Target, a HalX domain-containing protein from Halobacteria (possibly a single domain of it): MLFDEVTDLIDDHSRDELESQLTELRDEQEELAAGYDVESLDEFREQLAEENFSAAELRERRNVIATWEAINTELGLVKHALQLYDDVVELSSPRTDSHSTLA

Starting binder, a nanobody (VHH): QVQLVESGGGLVQAGGTLKLSCAASGSGIHILYMAWYRQAPGKQRELVASIRLPGPTEYADSVKGRFTISKDNAENTLYLRMNSLKPEDTAVYYCKAKVFSRGWINDYWGQGTQVTVSS

Folding the sequences together gives this model.
């Protein structure tokens, strides 16, 4: 787990923003699979290796792979950020003792 | 940051043809989807046509068969060719891009270009 990247996400974003981004990343992952009529990035890579594409088509498809990999990575980071959100906020926040005796 | 600049709007008689352009610029961006929307006075903004990159195109029923969306991937420019224009096509036309950049998916809009179709 890349703790610095997760804490940066939590420091920079609210829980609601991270949840919205999780939905967006999942939706795009599904759209990529549907748009290329594959079930996964691995299947997309197999199609690339098995077909004769032009140089321009290969460059475009490699850009798609790079984007898909980045989406998968960020999806994982946002999931971890949501799982750990309350714990990281608690560790990063200064404590106040103003109400310790009455609570 | 992504910038979208529309052009090609104007005044045309019914039955005429226009071609709208939307140039997309920005560094370190991956454009996942682009679309044309339009908004007539007093109405909500509505989808006209969209294209996934690469992937399928989609059209609103009201423009199907008359409008064609396309994209030049080398120039990062989105087009909308509008044939057989009708007065009801009068609207401000907006370019939209869904972009993955720096780990996030964001929507960007152009400033709009006016299309006016006279009788």
């Amino acid at each position: 787990m890349l703790f610095d990247e997760v804490t940066d996400l939590i420091d920079d974003h609210s829980r609601d923003e991270l949840e919205s981004q999780l939905t967006e990343l999942r939706d795009e992952q599904e759209e990529l699979a549907a748009g290329y009529d594959v079930e996964s990035l691995d299947e997309f890579r197999e199609q690339l290796a098995e077909e004769n594409f032009s140089a321009a088509e290969l460059r475009e498809r490699r850009n798609v792979i790079a984007t898909w990999e980045a989406i998968n990575t960020e999806l994982g980071l946002v999931k971890h950020a949501l799982q750990l959100y309350d714990d990281v906020v608690e560790l990063s926040s200064p404590r106040t003792d103003s109400h310790s005796t009455l609570a | 940051q992504v910038q979208l600049v529309e052009s090609g709007g104007g005044l045309v008689q019914a039955g005429g043809t226009l071609k709208l352009s939307c140039a997309a610029s920005g560094s370190g961006i991956h454009i996942l989807y682009m679309a044309w929307y339009r908004q007539a006075p007093g109405k909500q903004r509505e989808l006209v046509a969209s294209i996934r990159l690469p992937g399928p195109t989609e059209y609103a029923d009201s423009v199907k068969g008359r409008f064609t969306i396309s994209k030049d991937n080398a120039e990062n420019t989105l087009y909308l060719r509008m044939n057989s224009l009708k007065p009801e096509d009068t609207a401000v036309y907006y370019c939209k891009a869904k972009v993955f950049s720096r780990g996030w998916i964001n929507d960007y809009w152009g400033q709009g270009t006016q299309v006016t179709v006279s009788s």

The site is mostly helical. It mixes the target's acidic Glu24, Glu28, Glu31 and Glu74 with hydrophobic residues such as Leu25, Ala70 and Ile71 and polar ones such as Gln21 and Thr67. Numbering is sequential along each chain, with no antibody scheme applied. All structures and binding effects here are computed, not measured.

## Variant 1

Q: The backbone of the binder's Gly103, in CDR3, hydrogen-bonds to target Gln21. What does alanine in place of Gly103 do?

A: The variant scores below the starting design. Ala103 touches target Glu74, but the bond to Gln21 is gone, and a methyl contact probably cannot make up for it.

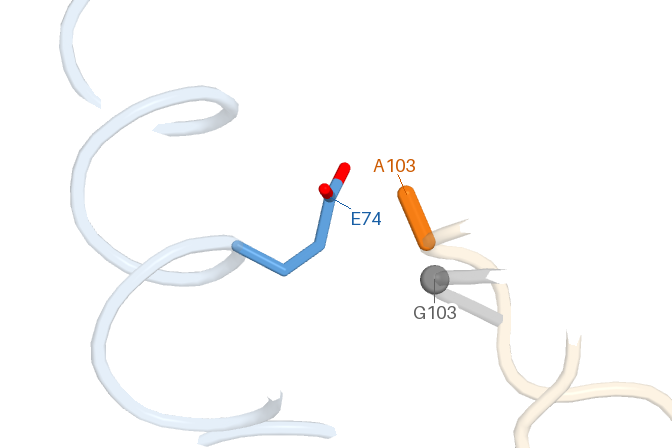
Alanine in place of Gly103 beside target Glu74, with old residues gray, new ones orange and the target's blue. In every panel, a dashed line is a polar contact in that particular model; the description keeps to bonds found in a majority of the models.

## Variant 2

Q: How does the much larger tryptophan fare in place of Gly103, the binder's backbone partner for target Gln21?

A: It ranks lower than the start. Trp103 also gives up the hydrogen bond and rests against target Glu74, whose charge may be a poor match for a mostly nonpolar ring.

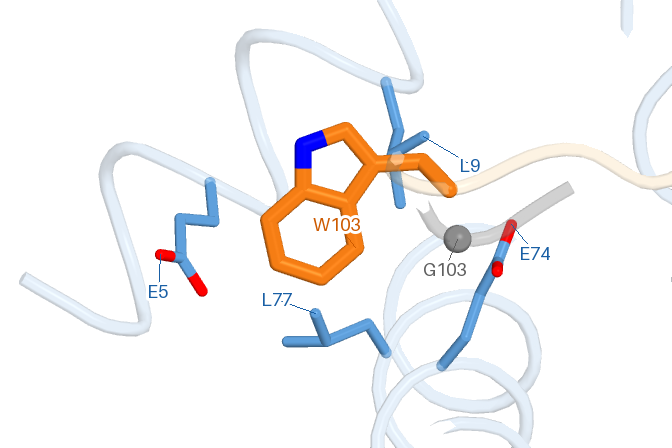
Tryptophan in place of Gly103, with target Glu5, Leu9, Glu74 and Leu77.

## Variant 3

Q: In CDR3, Val99 has no stable target contact, while Phe100 lies against target Leu25, Thr67, Ala70 and Ile71. What follows from isoleucine in place of Val99 and tyrosine in place of Phe100?

A: The pair is predicted to diminish binding relative to the start. Ile99 stays out of the interface. Tyr100 exchanges target Thr67 for Glu74 and hydrogen-bonds to the backbone of Ala70, and binder Pro54 reaches target Leu32. Burying a hydroxyl may carry a cost, but either substitution could be responsible.

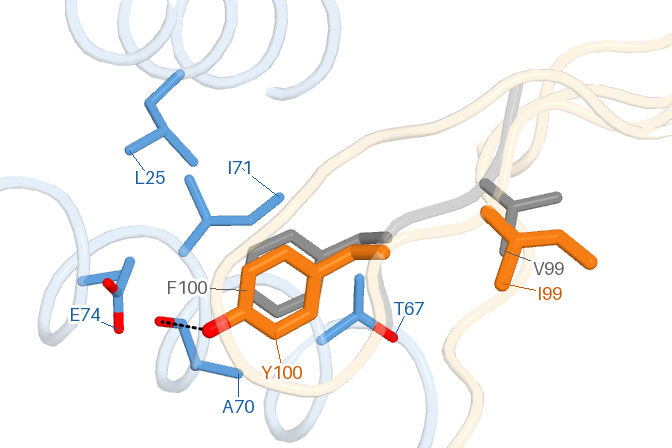
Isoleucine in place of Val99 and tyrosine in place of Phe100, with target Leu25, Thr67, Ala70, Ile71 and Glu74.

## Variant 4

Q: Leu53 in CDR2 has no regular target partner, and Ile105 in CDR3 rests on target Glu24, Leu25 and Glu28. What about isoleucine in place of Leu53 with tyrosine in place of Ile105?

A: This variant scores far below the start. No reliable binding arrangement emerges, so contacts cannot explain the drop or assign it to either substitution.

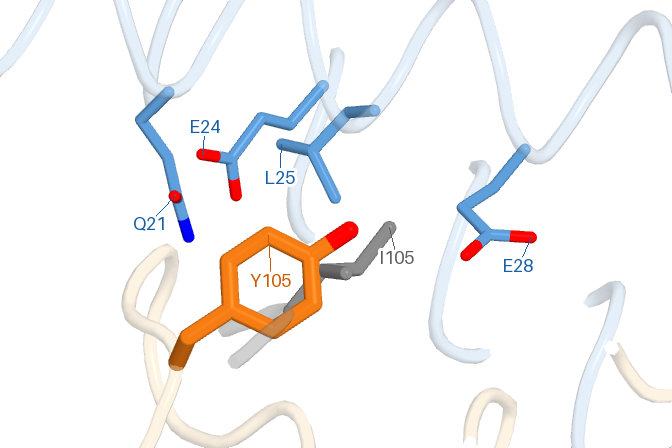
Tyrosine in place of Ile105, with target Gln21, Glu24, Leu25 and Glu28.

## Variant 5

Q: In CDR3, Lys98 forms a salt bridge with target Glu24, and Phe100 covers the patch around target Ile71. What is the effect of arginine in place of Lys98 and alanine in place of Phe100?

A: Together they are predicted to destabilize the starting complex greatly. The binder cannot be placed with confidence. Arginine keeps the charge, whereas alanine removes most of a hydrophobic side chain, making position 100 the likelier, though unproven, cause.

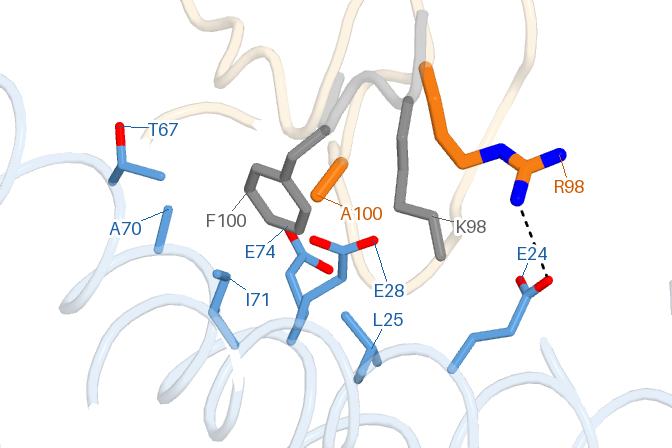
Arginine in place of Lys98 and alanine in place of Phe100, with target residues including Glu24, Leu25 and Ile71.

## Variant 6

Q: Pro54 in CDR2 touches target Tyr36, and binder Ile105 spans target Glu24, Leu25 and Glu28. How do arginine in place of Pro54 and serine in place of Ile105 fare?

A: The result is a poorer predicted binder than the start. The nanobody shifts, with Arg54 against target Gly35 and Tyr36 and Ser105 hydrogen-bonded to target Gln21. Binder His30 and Leu53 gain contacts too, but lost packing at position 105 may outweigh them.

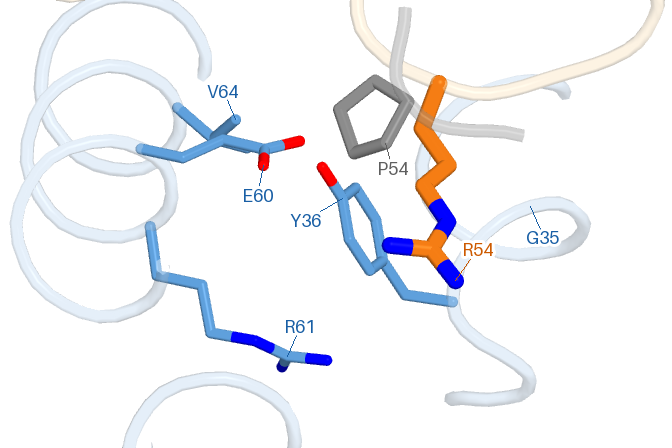
Arginine in place of Pro54, with target Gly35, Tyr36, Glu60, Arg61 and Val64.

## Variant 7

Q: What happens with glutamine in place of the binder's Gly103, whose backbone bonds to target Gln21?

A: The variant ranks about level with the start and is not kept. Gln103 touches and hydrogen-bonds to target Glu74, binder Lys98 adds a salt bridge to target Glu28, and binder His30 meets target Ala66. The new polar bonds plausibly offset the lost one, a compensation that alanine and tryptophan lack.

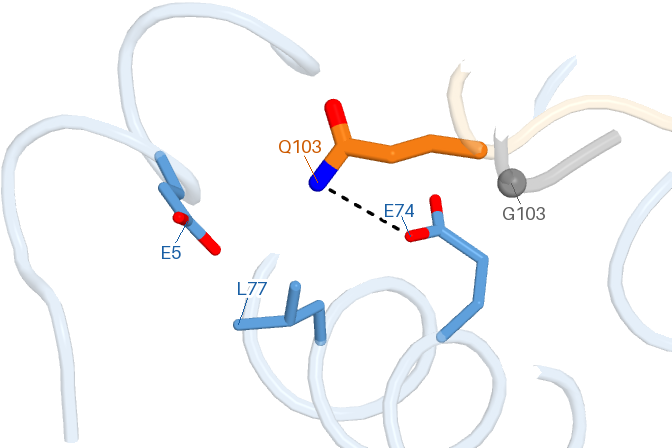
Glutamine in place of Gly103, with target Glu5, Glu74 and Leu77.

## Variant 8

Q: Arg52 in CDR2 forms a salt bridge with target Glu28 and leans on Glu31. What does tyrosine in place of Arg52 do?

A: It is predicted to diminish binding compared with the start. Tyr52 only grazes those glutamates, and binder Lys98 leaves target Glu24 to pair with them. The ring seems to sacrifice a charge pair without gaining useful packing.

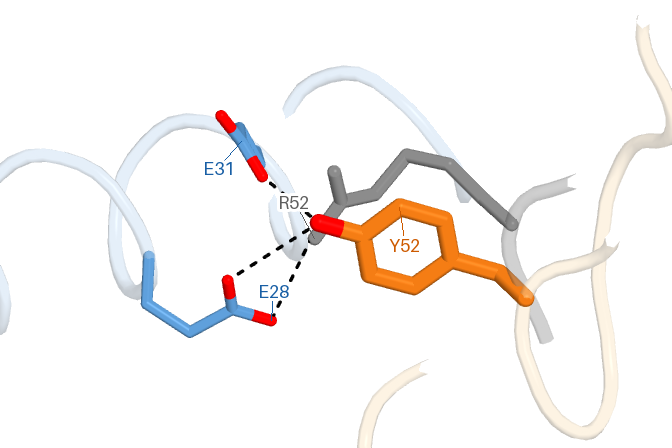
Tyrosine in place of Arg52, with target Glu28 and Glu31.

## Variant 9

Q: Binder Lys98 pairs with target Glu24, and binder Phe100 contacts target Leu25, Thr67, Ala70 and Ile71. What comes of aspartate in place of Lys98 and leucine in place of Phe100?

A: The variant ranks lower than the start. Asp98 makes no lasting contact and Leu100 retains only target Ala70 and Ile71, although binder His30 and Pro54 add packing. Reversing a charge beside an acidic surface is a likely penalty, but it is not tested alone.

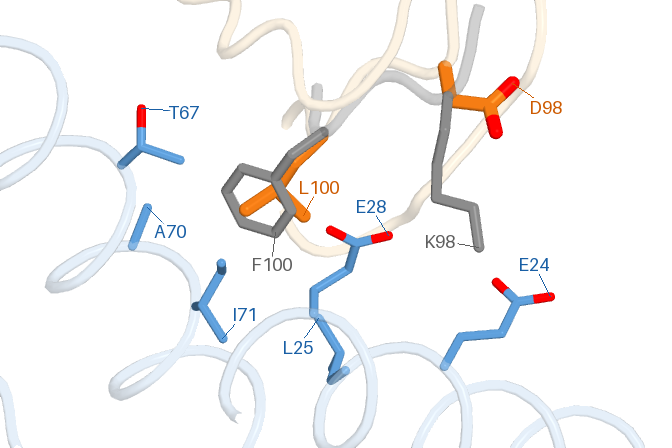
Aspartate in place of Lys98 and leucine in place of Phe100, with target residues including Glu24, Glu28, Ala70 and Ile71.

## Variant 10

Q: The binder's Phe100 sits among target Leu25, Thr67, Ala70 and Ile71. How does another ring, histidine, fare in its place?

A: It gives a far poorer predicted binder than the start, with no trustworthy placement on the target. As the only substitution, it suggests that this largely hydrophobic patch disfavors a small, polar ring.

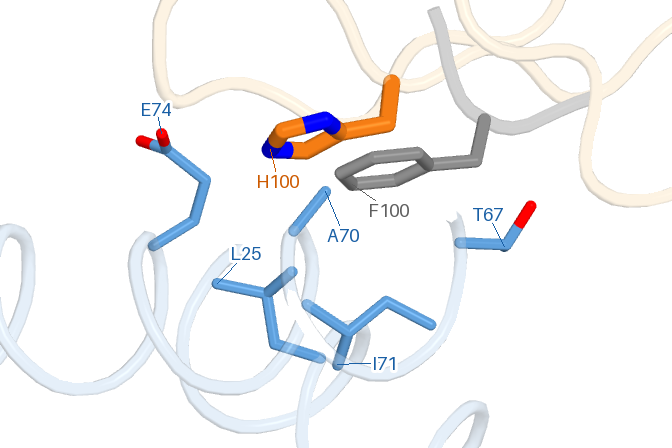
Histidine in place of Phe100, with target Leu25, Thr67, Ala70, Ile71 and Glu74.

## Variant 11

Q: The binder's Leu32, in CDR1, touches target Glu28, and its Pro54 touches target Tyr36. What results from tyrosine in place of each?

A: The variant scores below the start. Tyr32 adds target Thr67, while Tyr54 contacts target Tyr36, Glu60 and Val64, with a backbone hydrogen bond to Tyr36. However, binder His30 loses its packing against target Thr67, binder Gly103 loses its hydrogen bond, and binder Asp107 approaches the like-charged target Glu24. The added bulk may disturb the fit elsewhere.

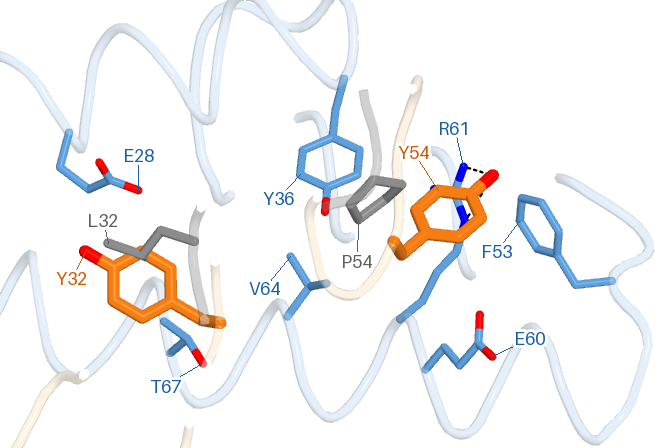
Tyrosines in place of binder Leu32 and Pro54, with target residues including Glu28, Tyr36, Glu60, Val64 and Thr67.

## Variant 12

Q: Binder Arg52 engages target Glu28 and Glu31, and binder Phe100 occupies the patch around target Ile71. What about leucine in place of Arg52 with tyrosine in place of Phe100?

A: Predicted binding is essentially unchanged, so the start remains the best design so far. Leu52 moves to target Gly35 and Tyr36, binder Pro56 also meets Tyr36, and Tyr100 loses target Leu25. Binder Lys98 switches from target Glu24 to Glu28 and Glu31. The fresh CDR2 packing may balance the missing arginine.

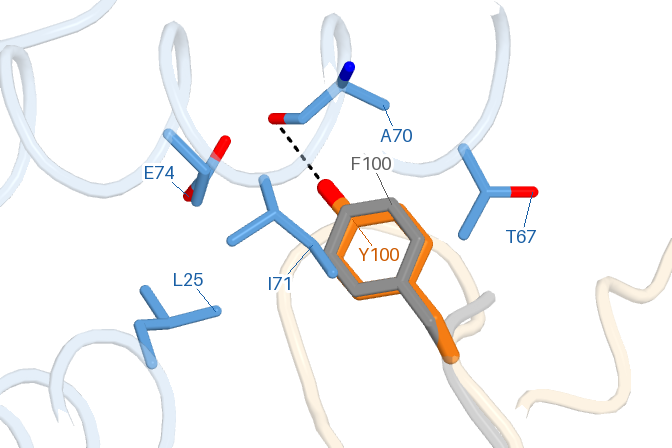
Tyrosine in place of Phe100, with target Leu25, Thr67, Ala70, Ile71 and Glu74.

## Variant 13

Q: Pro56 in CDR2 has no consistent target contact in the starting design. What does serine in place of Pro56 do?

A: It scores above the start, giving a new best design so far. Ser56 has no consistent contact either, though binder Lys98 gains a salt bridge to target Glu28. Removing proline's constraint may let the loop settle differently, but direct contacts do not explain the gain.

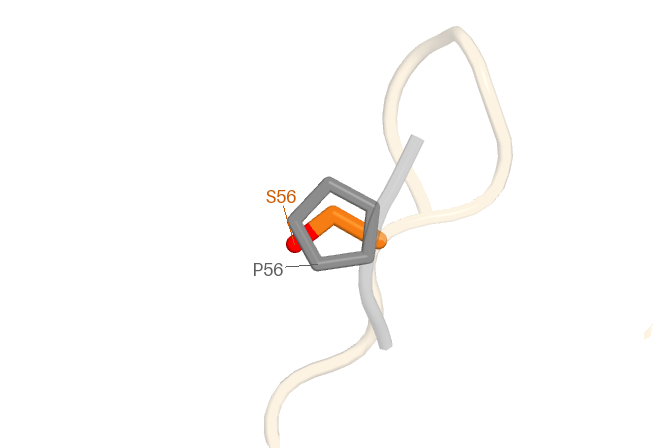
Serine in place of Pro56, with no target residue near enough to draw.

## Variant 14

Q: With Ser56 carried forward, binder Phe100 touches target Leu25, Ala70, Ile71 and Glu74, and binder Ile105 touches target Glu24, Leu25 and Glu28. How do leucine in place of Phe100 and tyrosine in place of Ile105 fare?

A: They are predicted to stabilize the complex, and both are kept. Leu100 holds all its predecessor's partners except Leu25. Tyr105 preserves the packing and adds a hydrogen bond to target Glu28 and a backbone one to Gln21. Binder His30 gains target Ala70, and binder Leu32 gains target Thr67 and Ile71. Gly103's hydrogen bond disappears, as do salt bridges from binder Arg52 to target Glu31 and binder Lys98 to target Glu28.

Each substitution appears earlier in a lower-ranking pair, so context seems to matter. Perhaps the smaller leucine makes room for tyrosine near target Leu25.

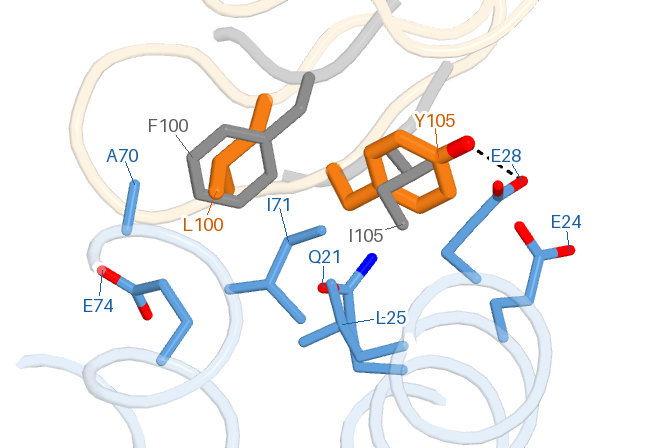
Leucine in place of Phe100 and tyrosine in place of Ile105, with target residues including Gln21, Leu25, Glu28 and Ile71.

## Variant 15

Q: In CDR2, Pro54 now lies against target Gly35 and Tyr36, while Thr57 has no stable contact. What follows from serine in place of Pro54 and isoleucine in place of Thr57?

A: The variant ranks higher than the best design so far and replaces it. Ser54 keeps the same partners, Ile57 acquires none, and binder Leu53 gains target Thr67. A small loop adjustment is plausible, though neither substitution can be credited alone.

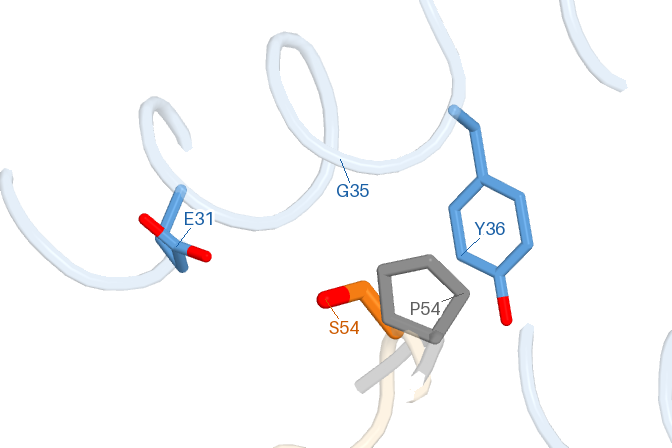
Serine in place of Pro54, with target Glu31, Gly35 and Tyr36.

## Variant 16

Q: Tyr33 in CDR1 has no persistent target contact, while binder Tyr105 covers target Glu24, Leu25 and Glu28 and hydrogen-bonds to Gln21 and Glu28. What happens with lysine in place of Tyr33 and isoleucine in place of Tyr105?

A: The variant scores about the same as the best design so far and is not adopted. Lys33 finds no steady partner, Ile105 keeps only target Glu24 and Leu25, and binder Leu32 and Leu100 lose some packing. Binder Lys98 regains its salt bridge to target Glu28, which, with the added positive charge, may compensate.

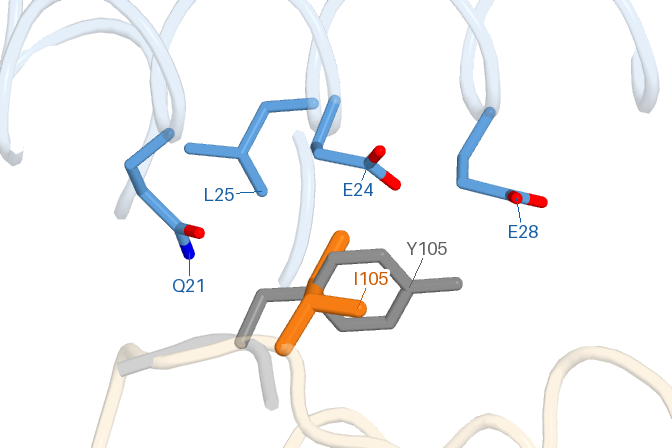
Isoleucine in place of Tyr105, with target Gln21, Glu24, Leu25 and Glu28.

## What the target wants

The best design overall is variant 15: QVQLVESGGGLVQAGGTLKLSCAASGSGIHILYMAWYRQAPGKQRELVASIRLSGSIEYADSVKGRFTISKDNAENTLYLRMNSLKPEDTAVYYCKAKVLSRGWYNDYWGQGTQVTVSS

It carries Ser54, Ser56, Ile57, Leu100 and Tyr105, ranks far higher than the start, and has a confidently predicted interface.

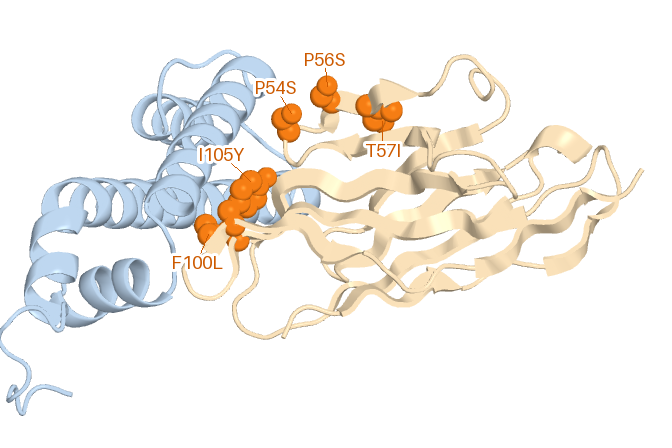
The final complex, with the target pale blue, the binder pale orange and side chains that differ from the start as orange spheres.

The predictions favor hydrophobic CDR3 contacts edged with polar bonds. Binder position 100 suits a substantial nonpolar side chain against target Ala70 and Ile71, and position 105 suits tyrosine or isoleucine over target Glu24 and Leu25. The best design pairs Leu100 with Tyr105. Binder Trp104, near target Leu18, and His30, bonded to target Thr67, also carry the modelled interface, though neither is varied. The binder's Leu32 and Leu53 add packing around Thr67.

Near the target's glutamates, the predictions favor keeping binder Arg52 and Lys98, although only Arg52 holds a salt bridge in the final complex and one variant with leucine there breaks even. In CDR2 they favor serine at 56, and serine at 54 together with isoleucine at 57.

They disfavor histidine at binder position 100, tyrosine at 52, and alanine or tryptophan at 103. Alanine at 100, aspartate at 98, serine at 105, isoleucine at 53 and bulky residues at 54 also call for caution, but that evidence comes only from paired substitutions.